Stepwise edits to a nanobody against an archaeal helix-turn-helix protein

Target, a helix-turn-helix type 11 domain-containing protein from a Thermoprotei archaeon: MRVMGGNPSEKIIDEVAKKILKSLAEAKETLTCKDISGKTGIDVRRVAAKVRWLQEYGYVRRVERGKYEILNKGREVIS

Starting binder, a 120-residue nanobody: EVQLVESGGGLVQAGGSLRLSCAASGFTFSTEDMYWYRQAPGKEREWVAAITTDGRTFYADSVKGRFTISRDNSKNTVYLQMNSLKPEDTAVYYCNVWLLDENLIADDYWGQGTQVTVSS

In silico complex, binder last:
């Protein structure tokens, strides 16, 4: 039985994901999960878990260890 | 030091089954989601399955209904039961954890991998 959080397109992009993506889109530089946590107020563990899935599905990319940037697919979601 | 040690791979005929294990150490296992990936020769590493700390499971479309991920927190071990194996499942299978370090930097940690070979 699939848990409701498992539908890639619909469940990956929730309110937490949108806040994360907005913080990345507004940044002038790549952000860490700690940076995102500070900007969004979301707990850093929740940020890290969601960023993993956003990366896996192509909404963000990891530009170097621990640093992320939004991709066009992610920008479309929050536009 | 984070260590992930996969075992249980081998040679199996199509339609067969294998159970992989990954013994984990160097972090608090019960508080972390765990992942299986695989990499076939000449291909990029691809995600296979995940299990959350509260036991929810997620699978790549190519393995749904055939593979089952599970965990035993008392043994710091994650498992992958692979049934109805196909030649296209041939790959090195890797256990993976995504951890925040002491500086709150998230990073991947990988095991050495275990080879699964499915013959037709």
């Amino acid at each position: 039985m699939r848990v409701m959080g498992g539908n890639p397109s619909e469940k990956i992009i929730d309110e937490v994901a949108k806040k994360i993506l907005k913080s990345l889109a507004e940044a002038k530089e790549t952000l860490t999960c700690k940076d995102i946590s500070g900007k969004t107020g979301i707990d850093v563990r929740r940020v890290a878990a969601k960023v993993r899935w956003l990366q896996e599905y192509g909404y963000v990319r990891r530009v170097e260890r621990g640093k992320y940037e939004i991709l066009n697919k992610g920008r479309e979601v929050i536009s | 030091e984070v260590q992930l040690v996969e075992s249980g791979g081998g040679l199996v005929q199509a339609g067969g089954s294998l159970r992989l294990s990954c013994a984990a150490s160097g972090f608090t296992f019960s508080t972390e989601d765990m992942y299986w990936y695989r990499q076939a020769p000449g291909k990029e590493r691809e995600w296979v399955a995940a299990i959350t700390t509260d036991g929810r499971t997620f699978y790549a479309d190519s393995v749904k209904g055939r593979f089952t991920i599970s965990r035993d927190n008392s043994k710091n071990t994650v498992y992958l039961q692979m049934n109805s194996l196909k030649p296209e499942d041939t790959a090195v299978y890797y256990c993976n954890v995504w951890l925040l370090d002491e500086n709150l930097i998230a990073d991947d940690y990988w095991g050495q991998g275990t080879q699964v070979t499915v013959s037709s």

The site comprised a helical surface, including target V44, R45, A48, R52, W53 and E56, and neighboring strands and loops carrying target R62, R65 and Y68. Both chains are numbered sequentially, without an antibody numbering scheme. All structures and binding outcomes were computed rather than measured. Each step edited the parent sequence, meaning the best design up to that point.

Step 1. Relative to the parent sequence, R56I+W98P was predicted to disfavor complex formation. Binder W98, in CDR3, had rested against target A48, R52, R62 and Y68 and hydrogen-bonded to the A48 backbone, whereas binder R56, in CDR2, had no stable contact. The variant could not be placed reliably on the target, so the cause remained unresolved. Neither edit was kept.

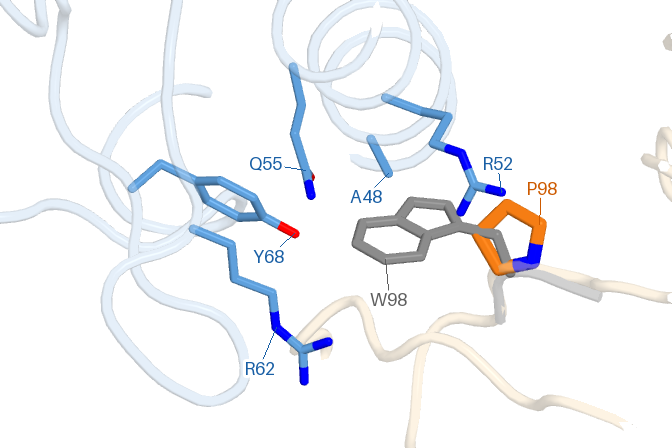
W98P near target A48, R52, R62 and Y68, with the old side chain gray, the new one orange and target residues blue. Dashes in these pictures mark polar contacts in a single prediction; the text follows the consensus of the predictions, so the two can differ.

Step 2. In predicted binding, the R56D+W98F variant was improved. The smaller binder F98 gave up the hydrogen bond but stayed against target A48 and R52, while binder D56 grazed target R2. The nanobody shifted, bringing its W47 onto target E56 and its F58 onto target W53. This repositioning, or the added negative charge near a basic surface, may have helped. Both edits were carried forward.

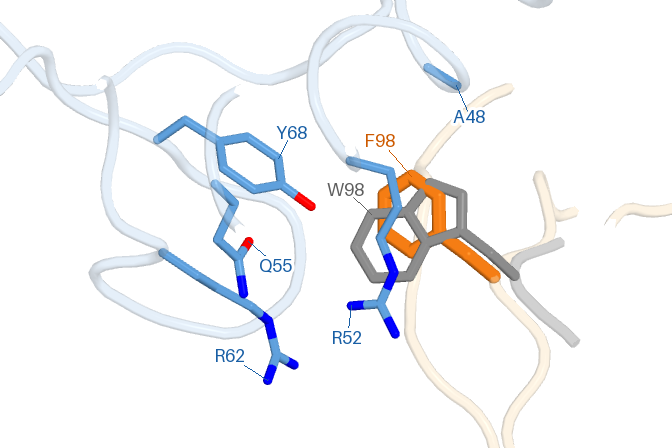
W98F beside target A48, R52, R62 and Y68.

Step 3. The modelled complex bearing I105V+A106Q was likely looser than with the parent sequence. In CDR3, position 105 moved from target T32 to R65, and Q106 contacted target C33 and hydrogen-bonded to Y68, both of which alanine had only brushed. However, the binder shifted: its W47 and F58 left target E56 and W53 for P8 and M4, and its L104 lost target V44. These displacements may have outweighed the new bond, and the pair was discarded.

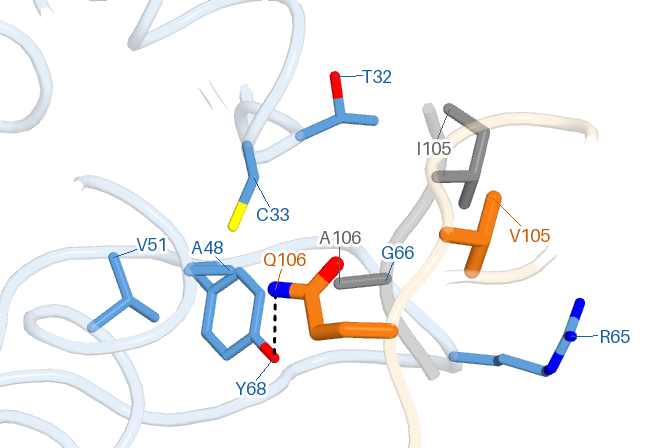
I105V+A106Q among target T32, C33, R65 and Y68.

Step 4. Within the binder, A50F decreased the predicted affinity. This CDR2 position lay against target W53 before and after the edit. Binder D56 gained a contact with target M1, but binder W47 lost target E56, suggesting that in this parent sequence the larger ring disturbed a neighbor. The edit was not retained.

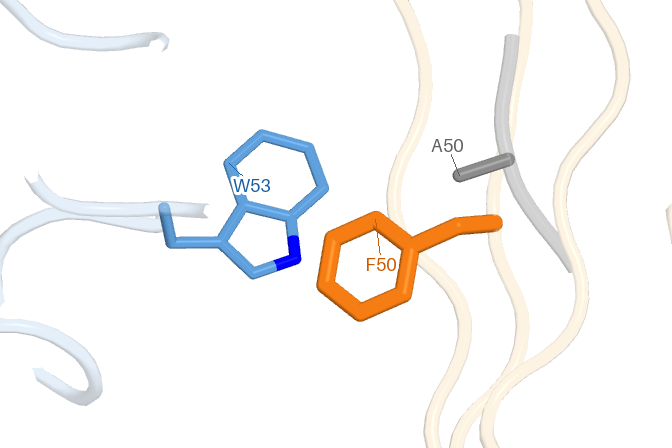
A50F next to target W53.

Step 5. D54E+D107F probably brought a large loss in affinity, as computed. Binder D107, in CDR3, had formed salt bridges with target R62 and R65, while binder D54, in CDR2, only skimmed target R2. No dependable binding geometry emerged. Removing an acid from two arginines was the likelier cause, although the edits were not separated. The parent sequence stood.

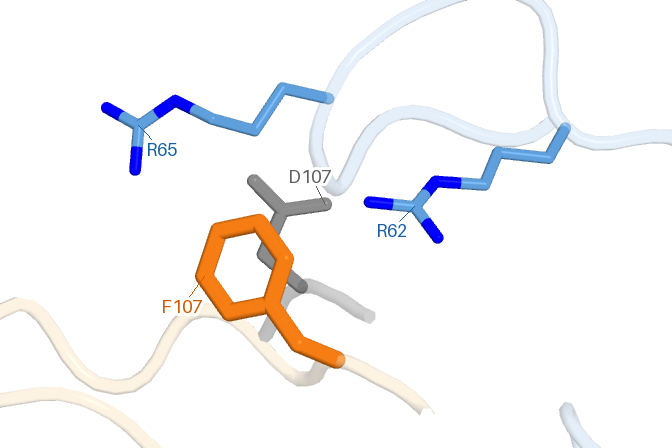
D107F with target R62 and R65.

Step 6. In the D56W+L100W variant, predicted binding was much weaker than in the parent sequence. Binder L100, in CDR3, had fitted against target V44, R45 and A48, whereas binder D56 hardly reached target R2. Tryptophan may have been too bulky for the leucine's patch, but with no reliable model of the complex, neither edit could be singled out. Both were dropped.

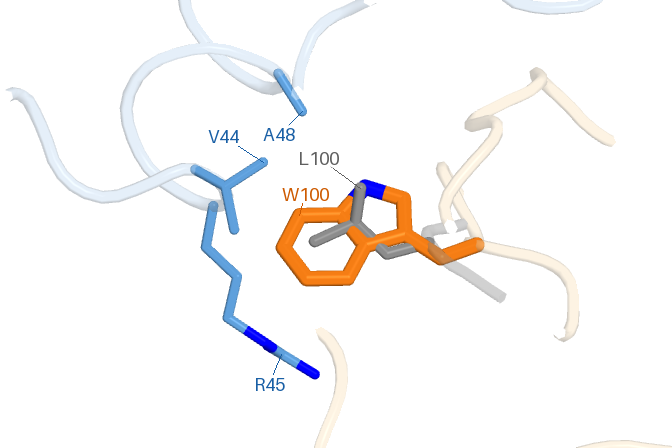
L100W with target V44, R45 and A48.

Step 7. Relative to the parent sequence, G55I seemed to leave modelled complex formation essentially unaffected. Neither glycine nor isoleucine at this CDR2 position made a lasting contact with the target, consistent with a location outside the interface. The glycine was kept.

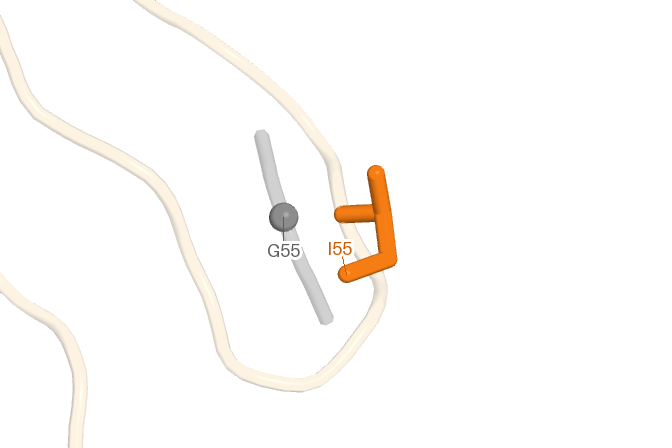
G55I, with no target residue near enough to be drawn.

Step 8. Predicted binding of the A50F+A106Q variant was improved. Binder F50 reached target Y57 as well as W53. Binder Q106 turned alanine's glancing contacts into hydrogen bonds with target Y68 and the target A48 backbone. Elsewhere, binder D33 met target W53 and binder F58 moved from that residue to target I12 and Y57, although binder D107 lost its salt bridge to target R62. Because A50F alone had impaired the same parent sequence, the glutamine evidently made the difference, perhaps by anchoring CDR3 through its amide. It had not sufficed alongside I105V, so its benefit appeared to depend on context. Both edits were carried forward.

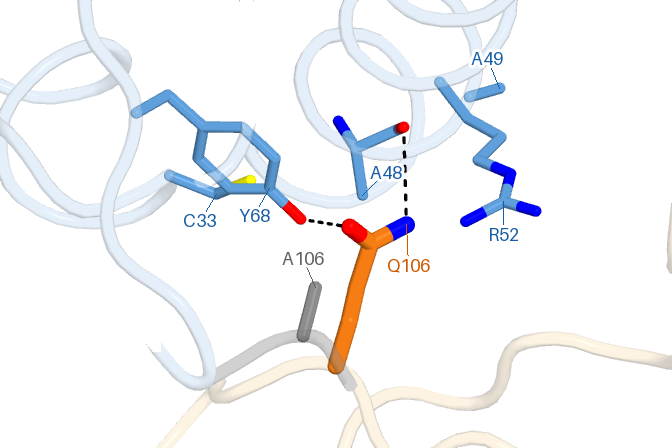
A106Q among target C33, A48, R52 and Y68.

Step 9. The complex bearing D101E was predicted to be far looser than with the parent sequence. Binder D101, in CDR3, had formed a salt bridge with target R65, and the variant found no convincing placement. Since glutamate keeps the charge and adds one methylene, side-chain length or loop geometry probably mattered here. The aspartate stayed.

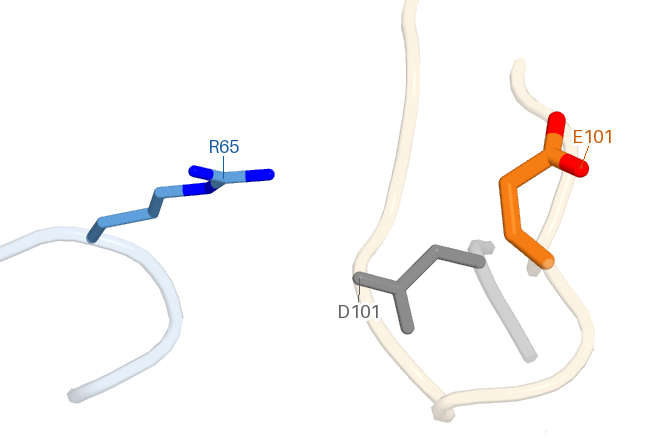
D101E beside target R65.

Step 10. Within the binder, F98E+D101Y sharply decreased the computed affinity. Binder E98 replaced the ring's contact with target R52 by salt bridges to R52 and R62, and binder Q106 gained a backbone hydrogen bond with target R65. However, binder Y101 had no stable partner where aspartate had paired with R65, and binder L100 lost target A48. The new salt bridges apparently could not compensate, and the pair was rejected.

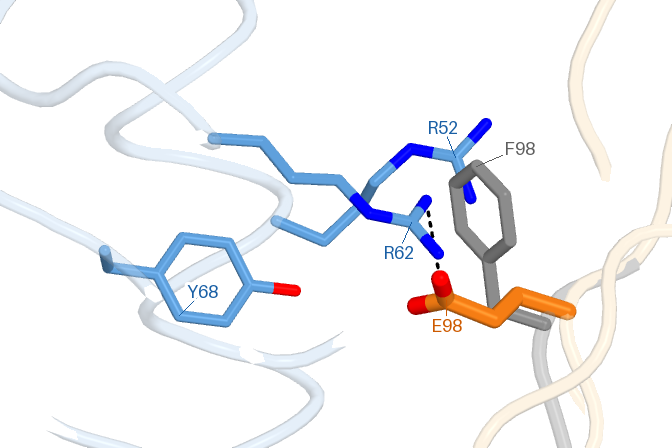
F98E with target R52, R62 and Y68.

Step 11. For Y35I+D107T, the prediction was a probable large loss in affinity. Binder Y35, in CDR1, had leaned on target R52, and binder D107 had paired with target R65. The edits removed an aromatic ring and a negative charge together, and the complex could not be modelled with confidence. Either loss could have been responsible, and neither edit was kept.

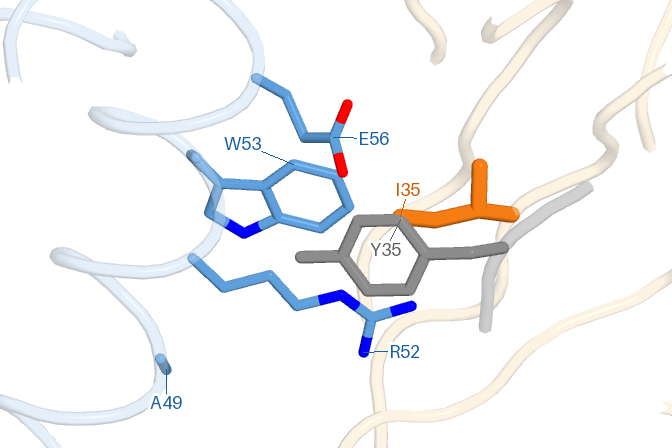
Y35I near target A49, R52, W53 and E56.

Step 12. In the Y35N variant, binding was expected to be much weaker than in the parent sequence. This single edit also left no well-defined complex. The short, polar asparagine presumably could not replace the broad ring that binder Y35 offered to target R52, which suggested that losing the ring had also contributed in step 11. The tyrosine was retained.

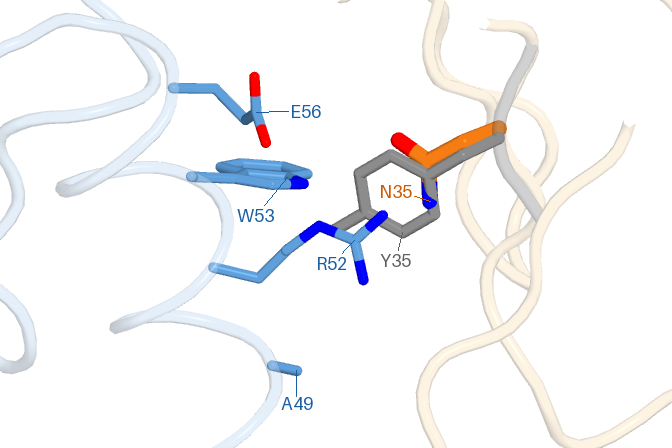
Y35N near target A49, R52, W53 and E56.

Step 13. Relative to the parent sequence, F98I+L104V was predicted to disfavor complex formation strongly. In CDR3, F98 had touched target R52, and L104 had lain against target K34 and V44. The variant's position on the target was uncertain. The shorter valine may have fallen short of its patch, or β-branched side chains may have suited the loop poorly. Both edits were discarded.

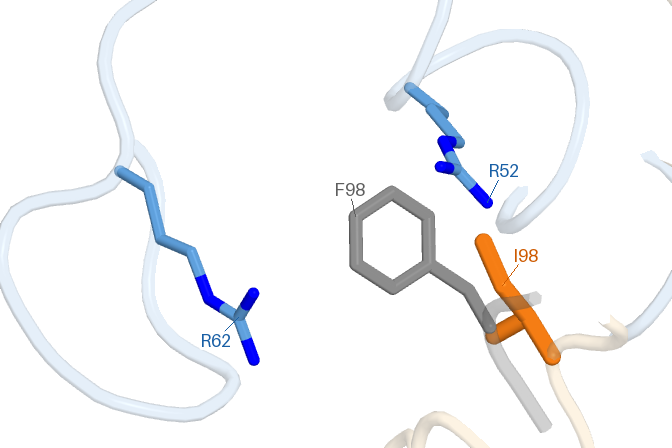
F98I beside target R52 and R62.

Step 14. In predicted binding, the F98P variant was greatly improved. Proline kept the contact with target R52, which binder Q106 now also reached. Binder Y35 moved from target R52 to E56, and binder F50 lost target Y57. The compact proline may have stiffened CDR3 and let its neighbors settle, although the contacts alone did not explain so large a gain. Its poor showing in step 1 had come with different binder residues at 50, 56 and 106. The edit was carried forward.

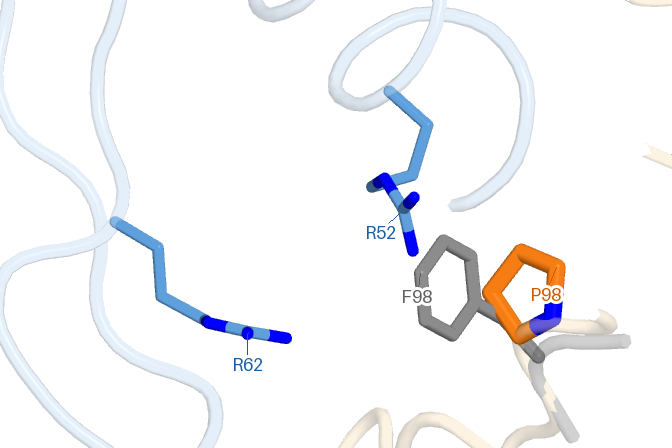
F98P beside target R52 and R62.

Step 15. The modelled complex bearing F50W+D108Q was likely far looser than with the parent sequence. Binder F50 had sat against target W53 and E56, and binder D108, in CDR3, had formed salt bridges with target R52 and R62. No trustworthy arrangement was obtained. Neutralizing the acid and enlarging the ring were both plausible causes, and neither edit was adopted.

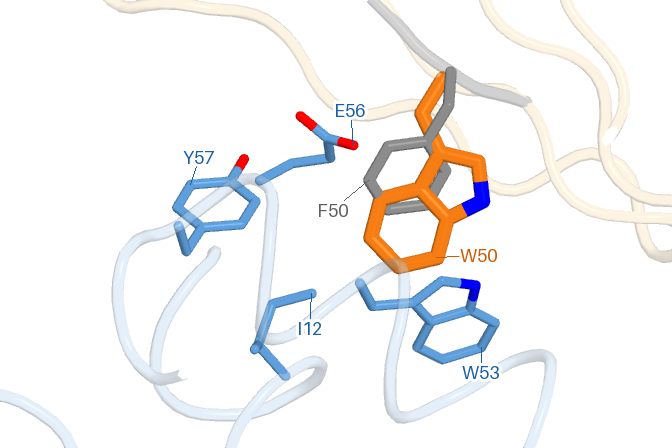
F50W, laid onto the pose of the parent sequence, with target I12, W53, E56 and Y57.

Step 16. Within the binder, F50A+D107S greatly decreased the predicted affinity. Binder A50 kept target W53 but lost E56, and binder S107 offered target R65 a hydrogen bond in place of a salt bridge. Binder Y35 and F58 slipped back to target R52 and W53, respectively, and binder Q106 lost R52. A new hydrogen bond from binder T31 to target R45 apparently did not offset the reduced bulk and charge. The parent sequence stood.

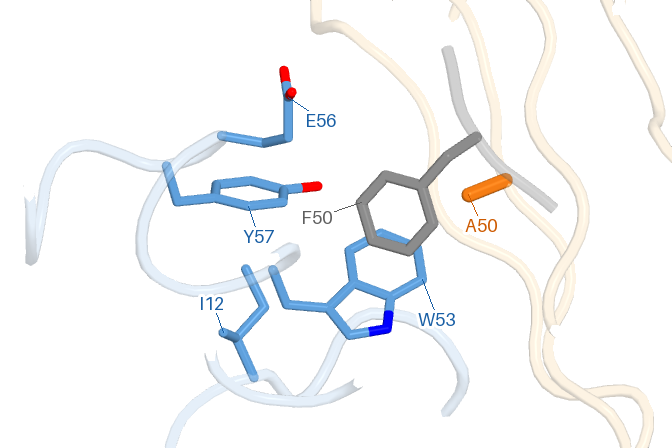
F50A with target I12, W53, E56 and Y57.

The best design overall came from step 14. It carried A50F+R56D+W98P+A106Q, had a confidently modelled interface and was predicted to bind far better than the starting nanobody.

Final binder: EVQLVESGGGLVQAGGSLRLSCAASGFTFSTEDMYWYRQAPGKEREWVAFITTDGDTFYADSVKGRFTISRDNSKNTVYLQMNSLKPEDTAVYYCNVPLLDENLIQDDYWGQGTQVTVSS

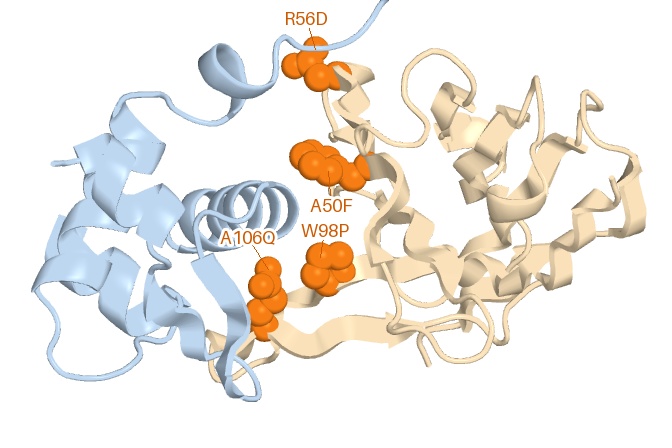
The whole final complex, with the target pale blue, the binder pale orange and side chains that differ from the start as orange spheres.

Overall, the predictions favored a binder that met the target's arginines with acids. Binder D101 and D107 paired with target R65, binder D108 with target R52 and R62, and the unedited binder E32 with target R45. Binder D56 added a salt bridge to target K11. Every variant altering 101, 107 or 108 fared far worse, although only D101E was tested alone.

The predictions also favored aromatic rings at binder 35, 50 and 58, covering target I12, W53, E56 and Y57, and leucines at binder 100 and 104 around target V44. Near target R52, the preferred combination was a proline at binder 98 and a glutamine at 106 that hydrogen-bonded to target Y68 and the A48 backbone.

The predictions argued against neutralizing the CDR3 aspartates, lengthening binder D101 or removing the ring of binder Y35. Paired edits also cast doubt on tryptophan at binder 50, 56 or 100. Binder F50, P98 and Q106 each appeared in a losing variant before contributing to a better one, so they were favored as a combination, with no assurance that any would help alone.